# Editing a nanobody against a bacterial peptidyl-prolyl cis-trans isomerase

Target isomerase: MSRQKLPSGLKIKDTQVGTGAVAERGKLVTIHYRCWQNKGESCGNSHETGQPYSFILGRRQAIAGLEYGVEGMKIGGIRQIVVSPHLAYGKNKVAGLPANAALRFEIELLNIQSPDPHQIPTTK

Starting nanobody: QVQLQESGGGLVQAGGSLTLSCAVSGLTFSNYDFGWFRQAPGKEREFVAAINSSGDSTYYTDSVKGRFTISRDNAKNTVFLQMNSLKPEDTAVYYCAAIKSFPFLNYPSPDAYDYWGQGTQVTVSS

The site included a hydrophobic pocket lined by target Tyr33, Cys35, Ile63, Leu66, Leu103 and Phe105. Nanobody CDR3 reached this pocket, target Tyr53, Phe55 and Tyr89, and the target loop carrying Arg59, Arg60 and Gln61. CDR2 met the target loop from Asn92 to Ala95.

All structures and binding effects here were predicted by a model, not measured in experiments. Numbering is sequential along each chain, and residues belong to the nanobody unless marked as the target's. Each design was compared with its parent, the best sequence up to that point.

## 1. Ser57Leu/Asp114Gln

Ser57 in CDR2 hydrogen-bonded to the backbone of target Ala95, and Asp114 in CDR3 formed a salt bridge with target Arg59. The calculation disfavored the pair, so the parent was kept.

Leu57 rested against target Val94 and Ala95, while Gln114 found no lasting partner. Nonpolar contact may not have made up for the lost polar interactions.

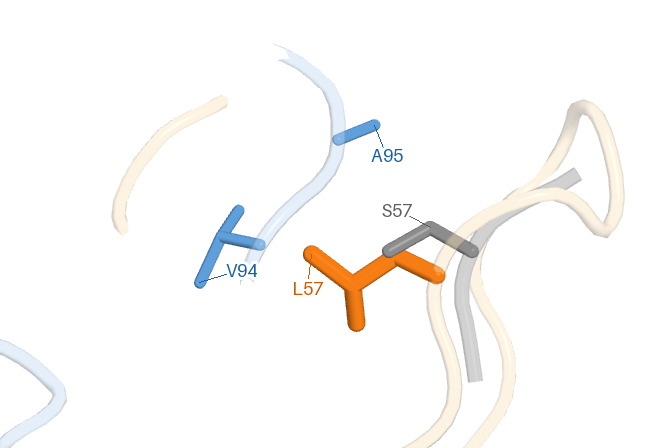
Ser57Leu beside target Val94 and Ala95, with the old side chain gray, the new one orange and target residues blue. Here and below, any dashes link polar atoms that lie close in one sampled model; the text follows the consensus of the predictions, so the two can differ.

## 2. Leu105Ser/Ala112Leu

In CDR3, the backbone of Leu105 hydrogen-bonded to target Tyr89, and Ala112 grazed target Arg59, Arg60 and Gln61. Predicted binding was essentially unchanged, and the parent stayed.

Ser105 kept the bond, which needs no particular side chain. Leu112 leaned on target Gln61, but the Asp114 salt bridge disappeared, so gains and losses may have cancelled.

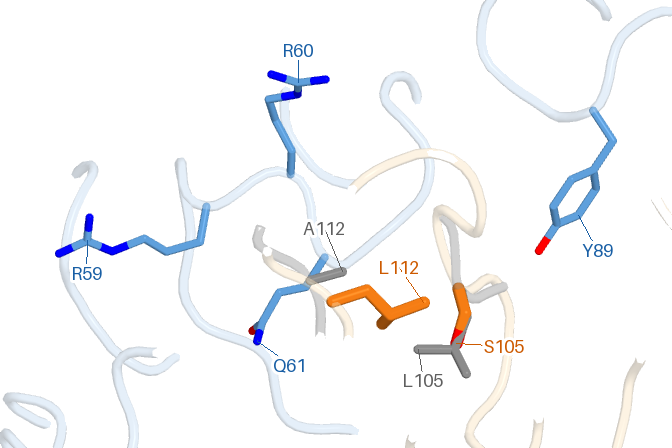
Leu105Ser/Ala112Leu with target Arg59, Arg60, Gln61 and Tyr89.

## 3. Ser57Ala/Tyr59Arg

Ser57 bonded to the backbone of target Ala95. Nearby, Tyr59 lay against target Asn92 and Val94 and hydrogen-bonded to the former. By the model, this design was far less likely to bind, and it was dropped.

The nanobody shifted on the target. Ala57 touched target Val94, Arg59 packed only against target Asn92, and both hydrogen bonds were gone. Losing the hydroxyl and placing a charge near a valine could each have loosened CDR2.

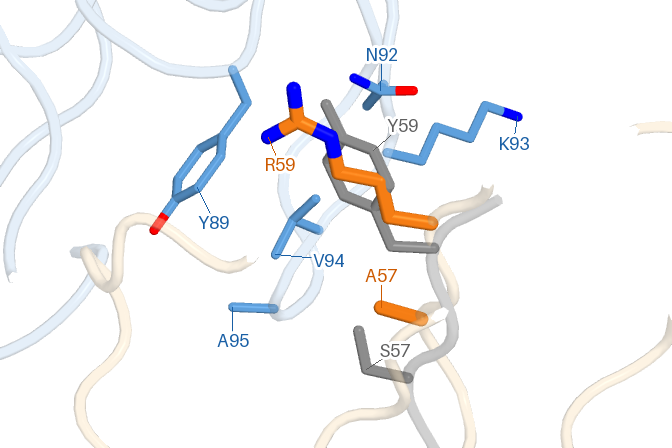
Ser57Ala/Tyr59Arg with target Tyr89, Asn92, Lys93, Val94 and Ala95.

## 4. Asp111Glu/Asp114Glu

Both CDR3 aspartates engaged target Arg59, Asp111 through its backbone and Asp114 through a salt bridge. The calculation had no clear preference, leaving the parent in place.

Glu111 formed a salt bridge with target Arg60, while Glu114 only brushed target Pro121. The longer acids apparently traded one ion pair for another.

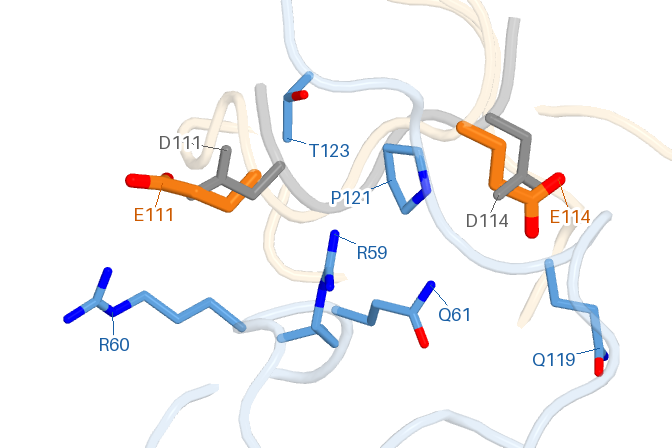
Asp111Glu/Asp114Glu with target Arg59, Arg60, Gln61, Gln119, Pro121 and Thr123.

## 5. Ser57Lys/Asn106Thr

Ser57 held the backbone of target Ala95. Asn106 in CDR3 hydrogen-bonded to the backbone of target Arg60, paired main chain to main chain with target Gln61, and touched target Ala62. The design was strongly disfavored by the calculation and set aside.

The model could not place the nanobody reliably, so new contacts could not be read. Shorter, branched threonine may not reproduce the asparagine's bonding, and lysine may fit poorly in the serine's place.

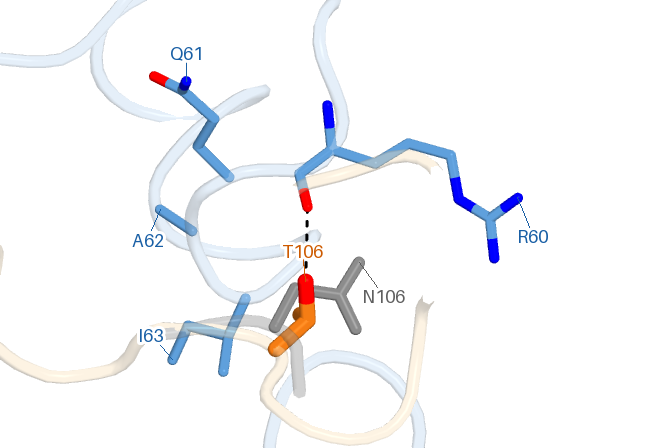
Asn106Thr with target Arg60, Gln61, Ala62 and Ile63.

## 6. Pro103Phe/Asp111Asn

Pro103 in CDR3 sat against the rings of target Tyr33 and Tyr53, and the Asp111 backbone bonded to target Arg59. The model made this design less likely to bind, and the parent remained.

Phe103 gained a backbone hydrogen bond to target Tyr89 but lost the ring packing. Asn111 made only glancing contacts, and the Asp114 salt bridge broke. Proline's compact, rigid ring may suit the tyrosines better, though either edit could have been responsible.

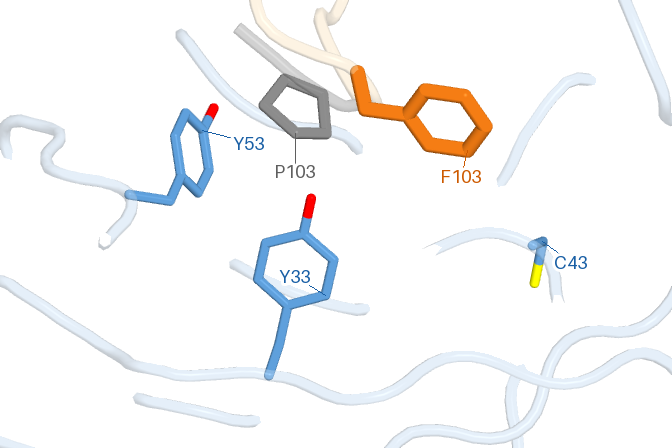
Pro103Phe with target Tyr33, Cys43 and Tyr53.

## 7. Tyr59Leu/Asp111Gly

Tyr59 covered target Asn92 and Val94, with a hydrogen bond to the asparagine, and Asp111 bonded to target Arg59 through its backbone. The calculation favored this design, which became the parent.

Leu59 kept the packing without the hydrogen bond, and Gly111 kept the backbone bond. Nonpolar contact may be enough at 59, and glycine may let CDR3 settle more easily, but their contributions were not separated.

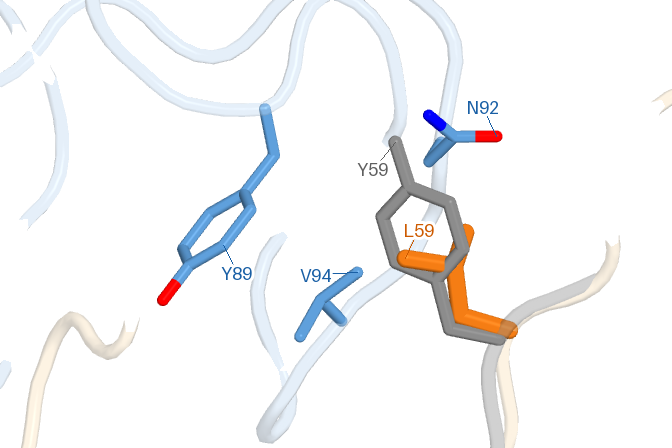
Tyr59Leu with target Tyr89, Asn92 and Val94.

## 8. Leu59Arg/Gly111Tyr

Leu59 rested on target Asn92 and Val94, and the Gly111 backbone bonded to target Arg59. The result was much less likely to bind, by the model, and neither edit was kept.

Tyr111 preserved the bond without adding contacts, and Pro103 came off target Tyr33. As in design 3, arginine at 59 lost touch with target Val94, suggesting that this spot prefers a hydrophobic side chain. The bulk of Tyr111 may also have hurt.

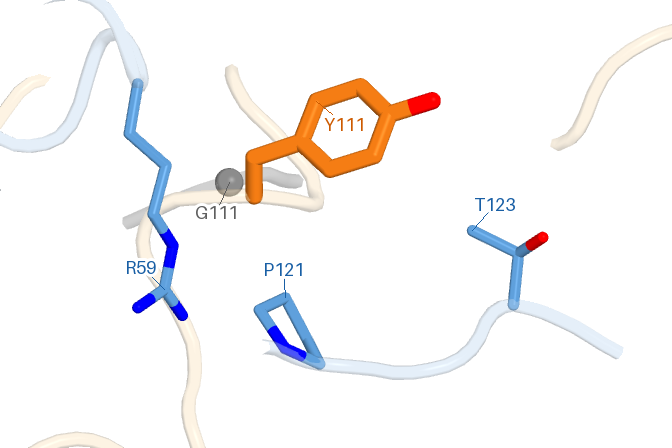
Gly111Tyr with target Arg59, Pro121 and Thr123.

## 9. Thr58Tyr/Phe104Val

Thr58 in CDR2 only skimmed target Lys93. Phe104 in CDR3 filled the hydrophobic pocket and made a main-chain hydrogen bond with target Ile63. The calculation heavily disfavored the pair, and the parent stood.

No dependable binding position emerged. Valine would probably leave much of the pocket empty, although a penalty from Tyr58 could not be excluded.

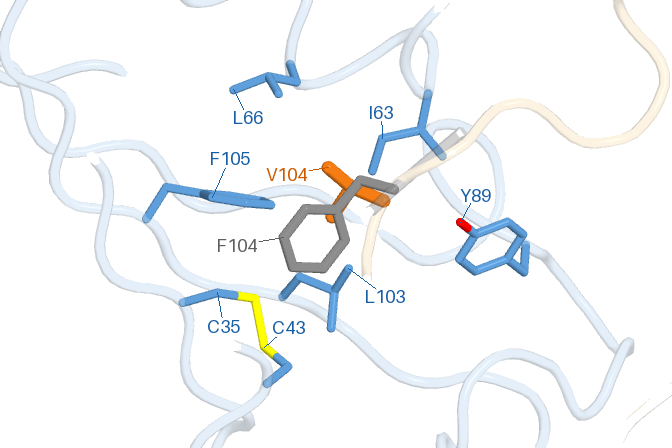
Phe104Val with target Cys35, Cys43, Ile63, Leu66, Tyr89, Leu103 and Phe105.

## 10. Leu105Ile/Ala112Gly

The Leu105 backbone bonded to target Tyr89, and in this parent Ala112 packed against target Gln61. By the model, the design was more likely to bind, and both edits were carried forward.

Ile105 retained its bond, while the Gly112 backbone formed a new one to target Gln61. Phe102 also reached that glutamine, although Ser109 lost a hydrogen bond to the backbone of target Arg60. Glycine may have allowed a closer main-chain approach, but isoleucine could have contributed too.

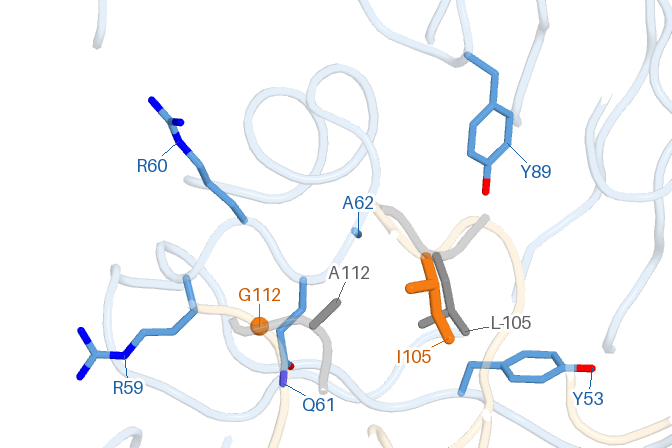
Leu105Ile/Ala112Gly with target Tyr53, Arg59, Arg60, Gln61, Ala62 and Tyr89.

## 11. Gly112Asn/Tyr115Thr

Gly112 bonded through its backbone to target Gln61, whereas Tyr115 in CDR3 had no consistent target contact. This pair was sharply disfavored by the calculation and discarded.

Asn112 hydrogen-bonded to the backbones of target Arg60 and Gln61, and Thr115 stayed clear of the target. However, Phe102 lost target Phe55 and Ala62, and Phe104 lost target Leu103. The new bonds may have come at the expense of aromatic packing, or Tyr115 may have supported the loop's shape.

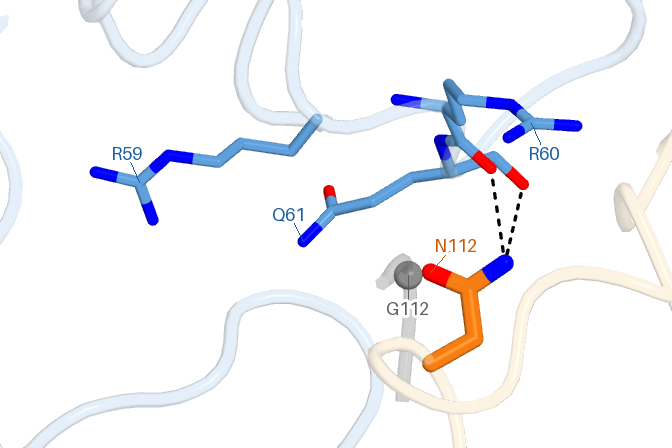
Gly112Asn with target Arg59, Arg60 and Gln61.

## 12. Pro108Glu/Pro110Asn

Neither of these CDR3 prolines had steady contact with the target. The calculation favored their replacement, and this design became the parent.

Glu108 just reached target Asn92 and Asn110 had no regular partner, so their own contacts did not explain the gain. Ser109, between them, recovered its bond to the backbone of target Arg60, perhaps because the loop was less constrained.

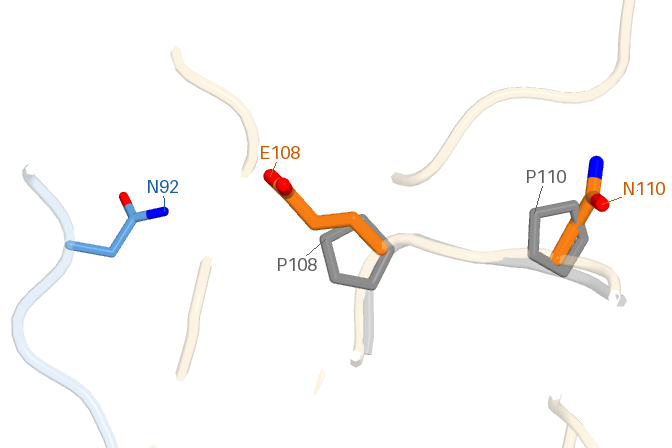
Pro108Glu/Pro110Asn with target Asn92.

## 13. Phe104His/Ser109Asp

Phe104 occupied the pocket, while Ser109 lay against target Arg60 and hydrogen-bonded to its backbone. The model rated the design far less likely to bind, so the parent was retained.

The nanobody's placement was too uncertain to assign contacts. Histidine is smaller and more polar than phenylalanine and probably suits the greasy pocket poorly. Aspartate also lacks the serine's hydrogen-bond donor group.

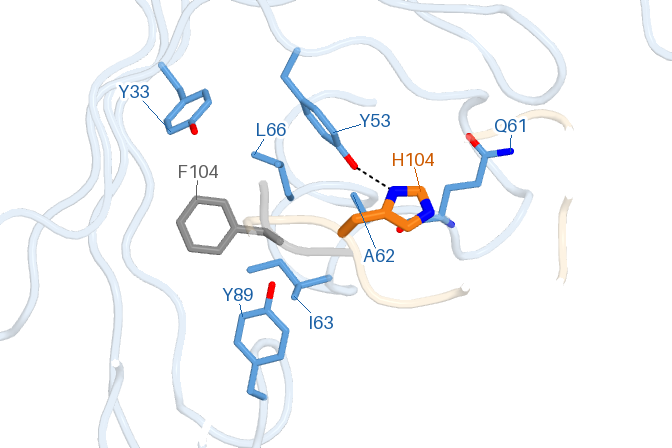
Phe104His with target Tyr33, Tyr53, Gln61, Ala62, Ile63, Leu66 and Tyr89.

## 14. Ile105Asn/Ser109Ala

Ile105 bonded to target Tyr89 through its backbone, and Ser109 both packed against and bonded to target Arg60. The calculation neither favored nor disfavored the design, and the parent stayed.

Asn105 kept the backbone bond, and Ala109 kept only the packing. Phe102 moved from target Phe55, Gln61 and Ala62 to target Tyr33 and Leu66. The serine's hydrogen bond appeared dispensable, at least alongside this rearrangement.

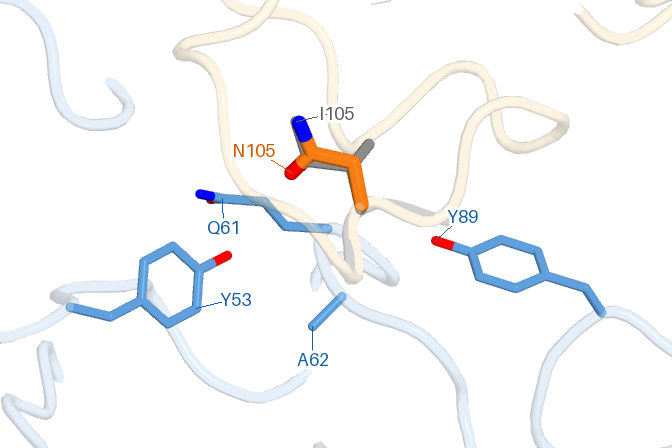
Ile105Asn with target Tyr53, Gln61, Ala62 and Tyr89.

## 15. Ile105Val/Ser109Gly

Again, the Ile105 backbone held target Tyr89 and Ser109 engaged target Arg60. This combination was less likely to bind, by the model, and was not adopted.

Val105 maintained the bond, but Gly109 had no stable contact. Comparison with Ala109 suggests that a small side chain against target Arg60 helps, though valine may share the blame.

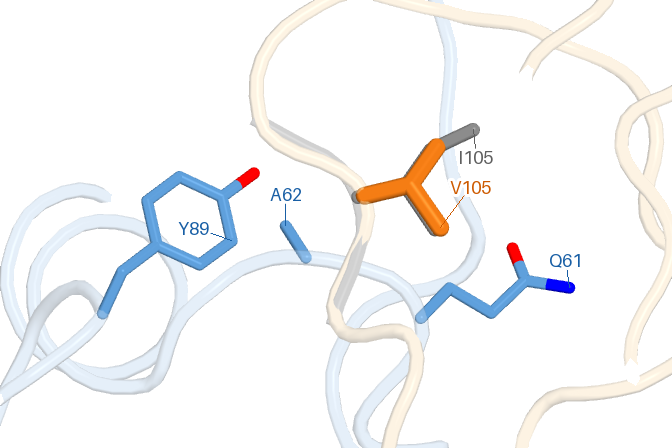
Ile105Val with target Gln61, Ala62 and Tyr89.

## The best design and what the target wants

Design 12 was best overall, carrying Tyr59Leu/Leu105Ile/Pro108Glu/Pro110Asn/Asp111Gly/Ala112Gly. By the model, it was far more likely to bind than the starting nanobody, and its interface was predicted with confidence.

Final nanobody: QVQLQESGGGLVQAGGSLTLSCAVSGLTFSNYDFGWFRQAPGKEREFVAAINSSGDSTLYTDSVKGRFTISRDNAKNTVFLQMNSLKPEDTAVYYCAAIKSFPFINYESNGGYDYWGQGTQVTVSS

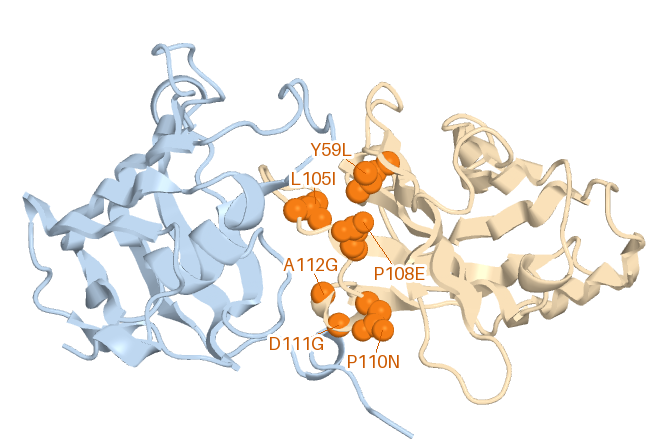
The final complex, with the target pale blue, the nanobody pale orange and side chains that differ from the start as orange spheres.

Edits always came in pairs, so preferences at single positions are inferences. The predictions favor a hydrophobic core of Phe104 in the pocket, Pro103 against target Tyr33 and Tyr53, and Phe102 against target Tyr53 and Phe55. Position 105 bonded to target Tyr89 through its backbone with every side chain tried, and the best design had isoleucine there.

Along the target loop from Arg59 to Ala62, the predictions favor Asn106, serine or alanine at 109, and glycines at 111 and 112 offering main-chain hydrogen bonds, with the prolines at 108 and 110 replaced. A salt bridge appeared optional, since Asp114 ended up hydrogen-bonded to target Gln61 instead. In CDR2, they favor Ser57 bonded to the backbone of target Ala95 and a hydrophobic residue such as leucine at 59 against target Val94.

The predictions argue against a smaller or more polar residue at 104, arginine at 59, replacing Ser57, Pro103 or Asn106, and adding peripheral hydrogen bonds at the expense of the aromatic core.